Interviewer: The target is the rhodanese-like domain-containing protein from Deinococcus irradiatisoli.

Target sequence: MRPEAATPPNTGPLDWGVLPDPNLLIVDLRAETLRGAEPLSALLPNPSRAVSLAEIEEGQHGLTPADGPLILICERGVRSTLAARFLRADGLEATAFPGGVPALKKT

Starting minibinder: SNFNIEEIKTFDEARRASKEMGDEELIEMAKYIRKNFPSEEIRRSFISLVRKTFMKRAEAAAQ

Predicted complex (target, then binder):
Amino acid sequence: MRPEAATPPNTGPLDWGVLPDPNLLIVDLRAETLRGAEPLSALLPNPSRAVSLAEIEEGQHGLTPADGPLILICERGVRSTLAARFLRADGLEATAFPGGVPALKKT
Amino acid sequence: SNFNIEEIKTFDEARRASKEMGDEELIEMAKYIRKNFPSEEIRRSFISLVRKTFMKRAEAAAQ
Repeated sequence: MRPEAATPPNTGPLDWGVLPDPNLLIVDLRAETLRGAEPLSALLPNPSRAVSLAEIEEGQHGLTPADGPLILICERGVRSTLAARFLRADGLEATAFPGGVPALKKT
Repeated sequence: SNFNIEEIKTFDEARRASKEMGDEELIEMAKYIRKNFPSEEIRRSFISLVRKTFMKRAEAAAQ
């Protein structure tokens, strides 16, 4: 008989979609203290780059289409949603990861 | 589409207009200001207005 639906706890976050494609660049919007205390390298295999919401809002982010599709992560998902809108308006393919870093840890 | 962002000349006009703008229109206003208003004070004020408007809407949606 198949395993029960409650078998792997790591399937819970997949209800809103899968974890980001591990080859995509993650843009980390968190302040340096949070980035240092809980680096994304401990949570995801993806390459990552720190860029602030302010830098994105002002167009001073240095991201280009050559960076590929972008996943934005922040503390709760709200700042990343706004940042993704700015980046898309700058012509980039950008998506906010819902729920932020806490959602990554609910697996 | 009935907004002409280029007719916005002052912060008070932007604040009033932002109440009627959707999220994408707010972003376009911010890009226009970023590109066409060289004063750092004016740009920061408009970008802050956009951010605050977006955050207030996100709070309201959360109930």

Designer: All structures and binding changes here are a computer model's predictions, not measurements.

Interviewer: What does R34L/I47W/F54W do to the binder?

Designer: It brings a large predicted loss, with no reliable pose. R34, on helix 2, loses its salt bridge to target D90 and hydrogen bond to target E57's backbone; leucine can make neither. On helix 3, tryptophans may crowd target E57 and E58 at position 47, and target T81, L82 and R85 at 54.

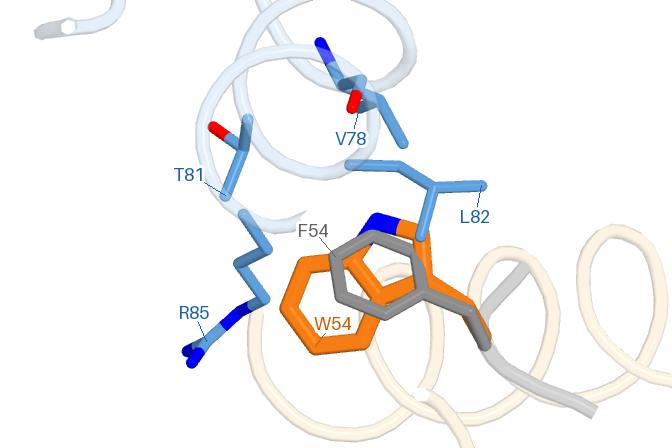
F54W overlaid on the baseline pose near target L82 and R85, with the old side chain gray, the new orange and target residues blue. Throughout, dashed lines are the polar contacts of just the one model drawn; the text follows the consensus of the predictions, so the two can differ.

Interviewer: And F3Y/D23N/E25D?

Designer: Computed binding holds level. Loop position 3 and helix 2 position 25 make no lasting target contact. Neutral N23 gives up a salt bridge with target R85, so that pairing seems dispensable.

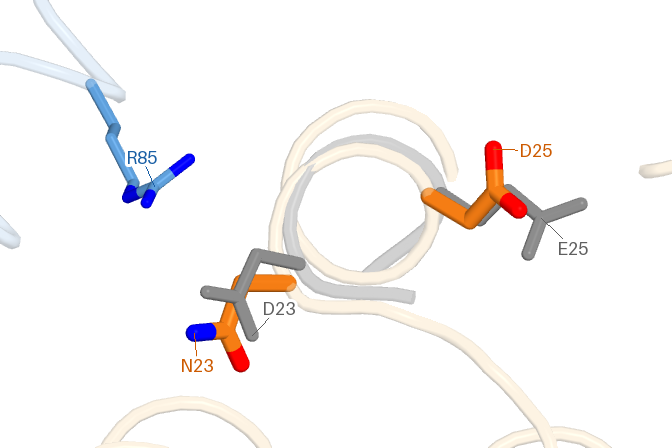
D23N and E25D, with target R85.

Interviewer: What about K31M/K52E/A58E?

Designer: A predicted gain makes this the baseline. On helix 2, M31 trades lysine's hydrogen bond to target A89's backbone for packing against A89 and D90. On helix 3, the longer E58 reaches target V78, while E52 stays clear. Added packing may outweigh binder E24's lost bridge to target R85, though no swap is isolated.

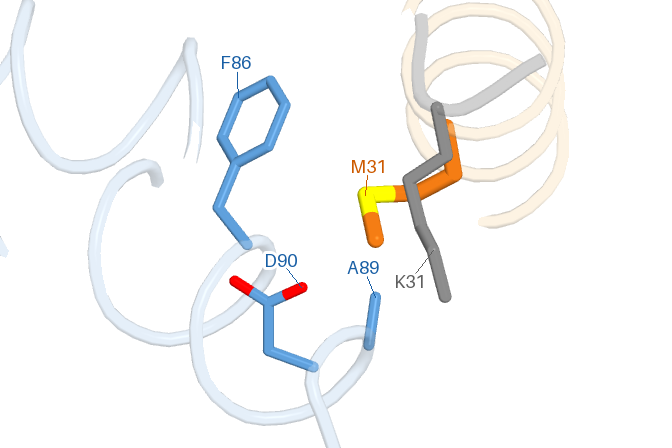
K31M, with target F86, A89 and D90.

Interviewer: Next, D23W/R34N/M55D?

Designer: The model finds it far less likely to bind and cannot place it confidently. Asparagine is probably too short for R34's bonds to target D90 and the I56 and E57 backbone. D55 also puts charge where helix 3's methionine lay against target V78 and R79.

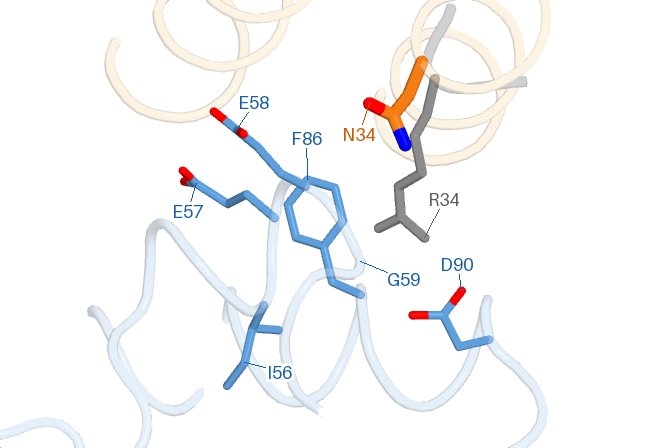
R34N overlaid on the baseline pose, near target I56, E57 and D90.

Interviewer: How does D23M/R34G/E58Q fare?

Designer: Computed binding drops steeply, leaving the pose uncertain. Glycine removes R34's whole side chain and can loosen a helix, probably mattering more than the charges removed near target R85 and V78.

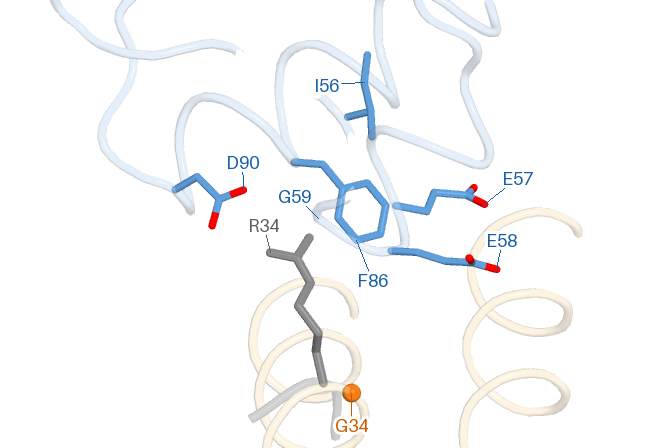
R34G, with target I56, E57 and D90.

Interviewer: Take D23Y/E24K/R51A.

Designer: Expect a much weaker binder, with no settled pose. R51, on helix 3, lies across target L53 and L82 and pairs with E57, all beyond alanine's reach. K24 might also repel target R85.

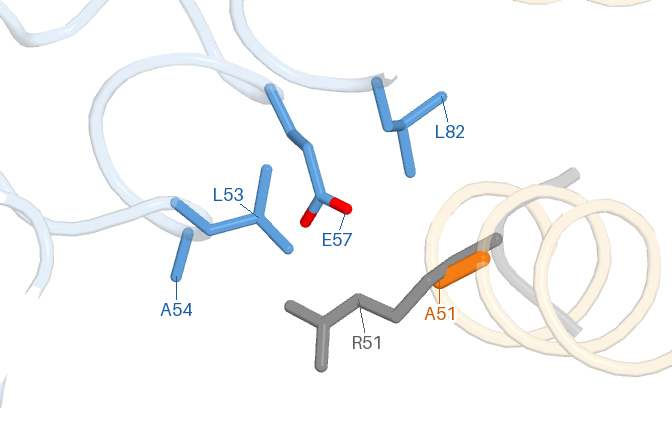
R51A overlaid on the baseline pose, near target L53, E57 and L82.

Interviewer: What of I27S/R34H/V50F?

Designer: The predicted loss is large, and no trustworthy pose emerges. Serine offers little to replace I27's packing from helix 2 onto target R85 and F86. Histidine lacks R34's reach and dependable charge, and F50 may crowd target F86.

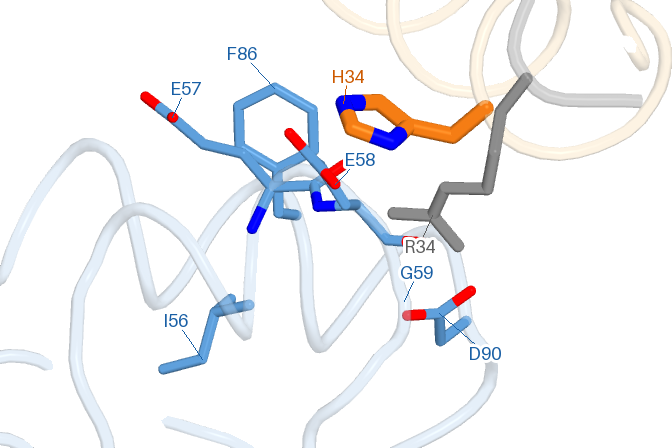
R34H overlaid on the baseline pose, near target E57, F86 and D90.

Interviewer: And E24D/R43K/V50E?

Designer: Computed binding falls sharply, although D24 bridges to target R85. K43 loses only a glancing contact with target E58. The likelier cause is E50, on helix 3, which presses a charge against target F86 and near the similarly negative E57.

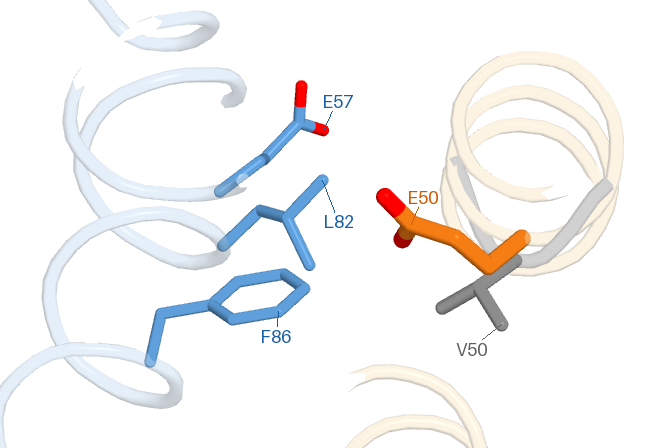
V50E, with target E57, L82 and F86.

Interviewer: What happens with D23F/R44P/F54Y?

Designer: It is much less likely to bind, by the model. F23 trades its salt bridge for packing on target L82 and R85, binder E24 regains that bridge, and Y54 moves from target R85 toward V78. These contacts hardly explain the loss; proline may disturb helix 3.

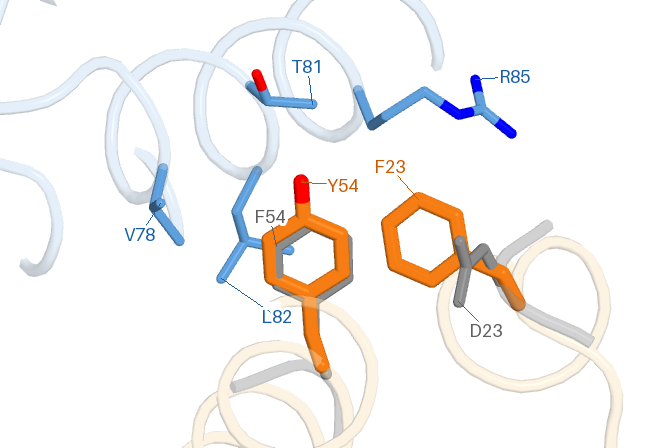
F54Y and D23F, with target V78, T81, L82 and R85.

Interviewer: Consider E24D/E28R/E59R.

Designer: Predicted binding is essentially unchanged. Neither new arginine holds a target contact, and D24 bridges to target R85 without evident benefit. That also suggests E24D did not cause the earlier drop.

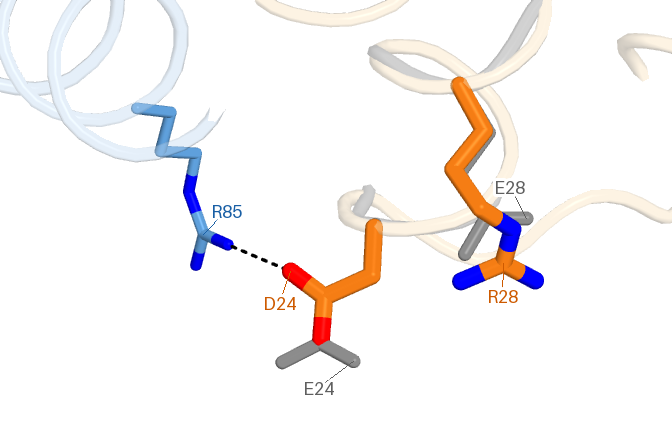
E24D and E28R, with target R85.

Interviewer: How about R34L/I47F/E58D?

Designer: Computed binding goes far down, and the binder shifts. L34 and F47 settle on target F86, displacing binder I27 and A30, while D58 pairs with target R76 and R79 but nears E75's like charge. The new bridges apparently cannot replace R34's bonds.

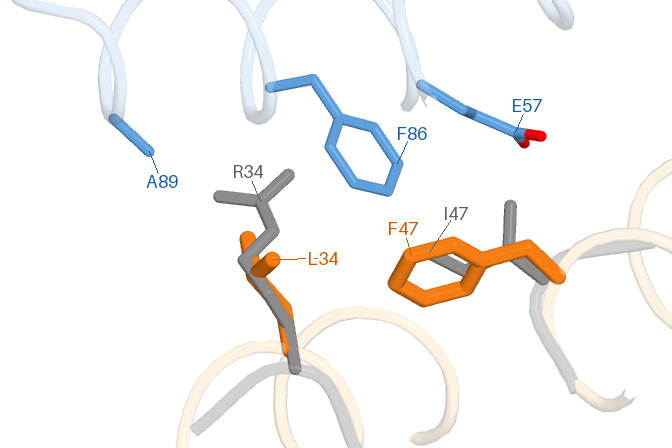
R34L and I47F near target E57, F86 and A89, with the old binder overlaid on the new pose.

Interviewer: And E24D/I27V/R34K?

Designer: This is expected to be a weaker binder. V27 still contacts target R85 and F86. K34 keeps the hydrogen bond to target E57's backbone but loses I56 and the D90 bridge. Positive charge alone seems insufficient; arginine's broad tip can serve several partners at once.

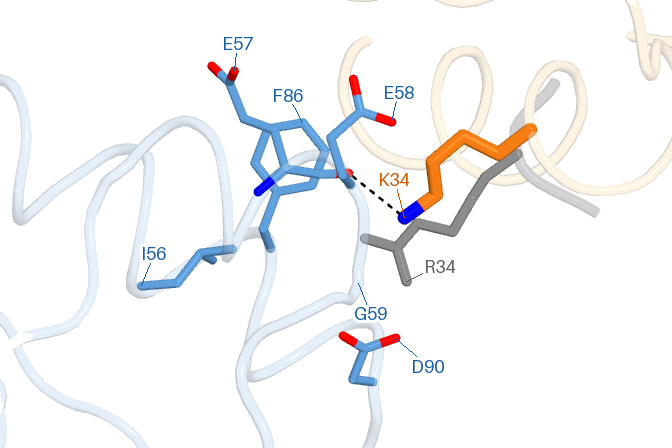
R34K, with target I56, E57 and D90.

Interviewer: What does A30E/R34N/F54L give?

Designer: A large predicted loss, with a shifted pose. On helix 2, E30 replaces a small side chain against target F86 and brings like charge near target E57. N34 loses arginine's bonds, and L54 slides from target T81, L82 and R85 to V78 and R79. Each could contribute.

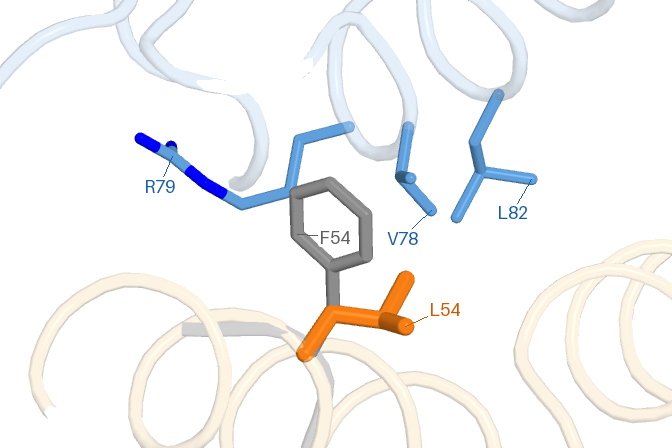
F54L near target V78, R79 and L82, with the old binder overlaid on the new pose.

Interviewer: Now I27T/R34N/R51Q?

Designer: Binding becomes far less likely in the model, with no convincing pose. The salt bridges to target D90 and E57 disappear together, and threonine offers target F86 less nonpolar surface.

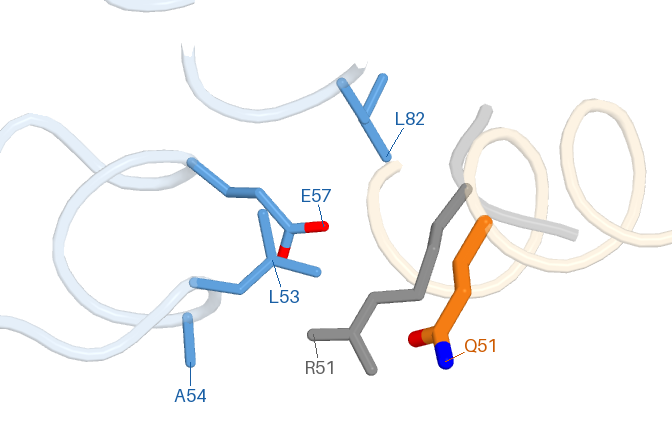
R51Q overlaid on the baseline pose, near target L53, E57 and L82.

Interviewer: What about D23N/R44K/M55I?

Designer: Computed binding barely moves. N23 again drops the bridge to target R85, K44 forms one with target E58, and I55 keeps target V78 but leaves R79. These changes may be minor or may cancel.

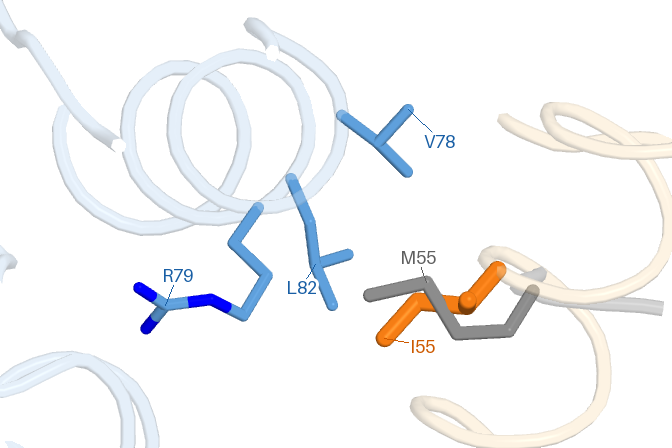
M55I, with target V78, R79 and L82.

Interviewer: And I27M/R51H/E58M?

Designer: The model sees neither gain nor loss. M27 preserves the packing on target R85 and F86, and M58 touches target V78 and T81 as binder F54 leaves T81. H51 still covers target L53 and L82 and hydrogen-bonds to E57, so a full salt bridge appears optional there.

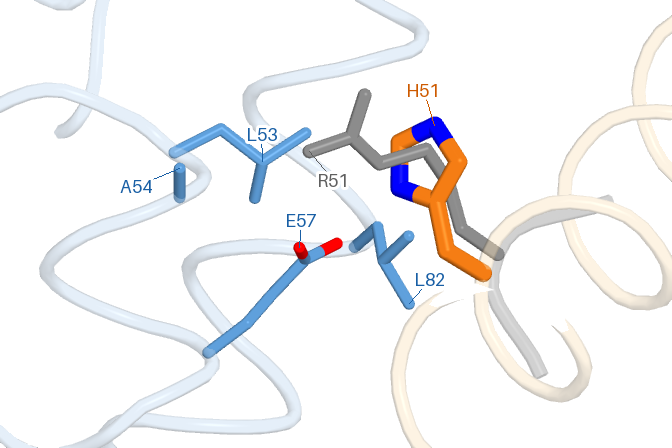
R51H, with target L53, E57 and L82.

Interviewer: How does R43Y/R51I/F54S do?

Designer: It is expected to bind far more weakly, and its placement is unclear. Isoleucine cannot hydrogen-bond to target E57, and serine removes the ring covering target L82 and R85. Position 43 only grazed the target, so probably matters less.

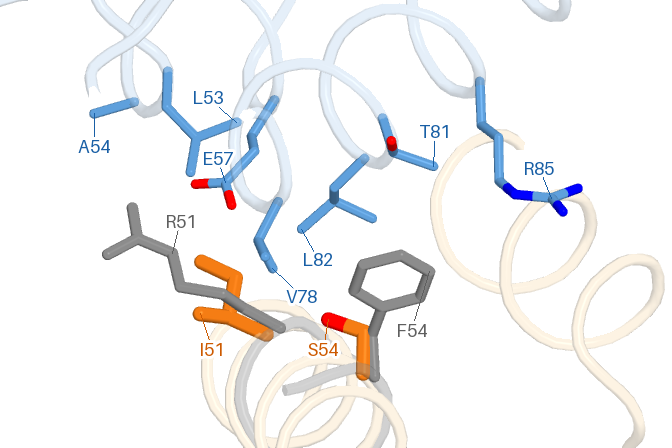
R51I and F54S overlaid on the baseline pose, near target E57, L82 and R85.

Interviewer: What about D23N/I47Q/M55L?

Designer: Computed binding goes up, making this the baseline. Q47 stays against target E57 and adds a hydrogen bond to target E58, which binder R43 now leans on too. L55 leaves target V78 and R79, just brushing R76. Binder M31 and R34 lose packing on target D90 and G59 respectively, and R51 nears target R79's like charge. Since D23N appeared in neutral variants, a polar 47 suiting the acidic patch is a plausible explanation, though L55 may contribute.

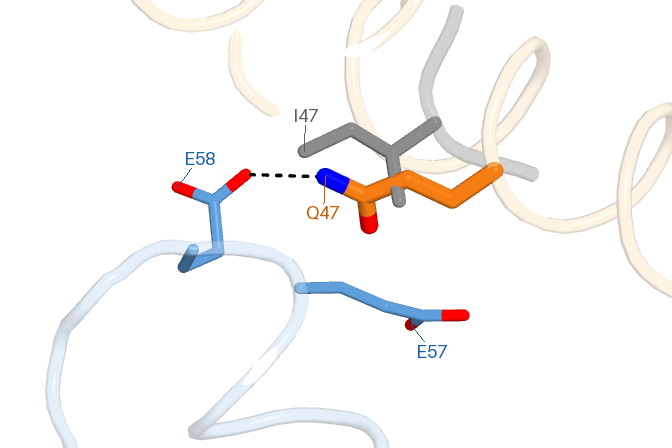
I47Q, with target E57 and E58.

Interviewer: Which design comes out best?

Designer: This one, carrying K31M/K52E/A58E and D23N/I47Q/M55L. It has a confidently modelled interface and a large predicted gain over the start.

Final sequence: SNFNIEEIKTFDEARRASKEMGNEELIEMAMYIRKNFPSEEIRRSFQSLVRETFLKREEAAAQ

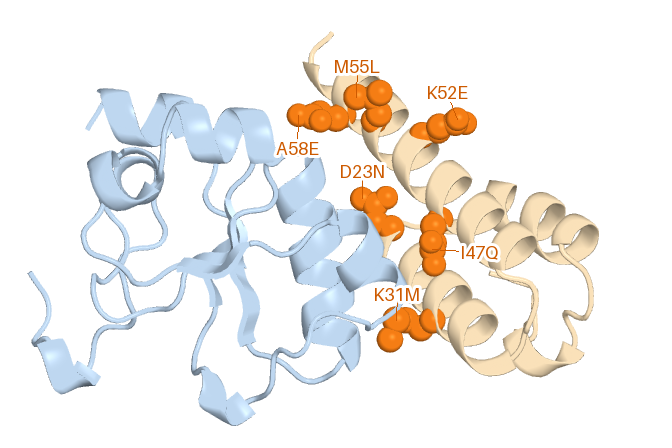
The final complex, with the target pale blue, the binder pale orange and side chains changed from the start as orange spheres.

Interviewer: What does this target want from a binder?

Designer: The predictions favor arginine at 34, linking target D90 to the I56 and E57 backbone. Every variant replacing it loses computed binding, though always alongside other swaps. Target E57 and E58 suit hydrogen-bond donors such as Q47 and R43, plus arginine or histidine at 51, which also covers target L53 and L82.

Beside that acidic patch, target L82, F86, A89 and the stem of R85 favor nonpolar packing: isoleucine or methionine at 27, alanine at 30, methionine at 31 and phenylalanine at 54. Salt bridges to target R85 look optional.

The predictions argue against acids at 30 or 50 near target E57, small polar residues at 27 or 54, and proline in helix 3.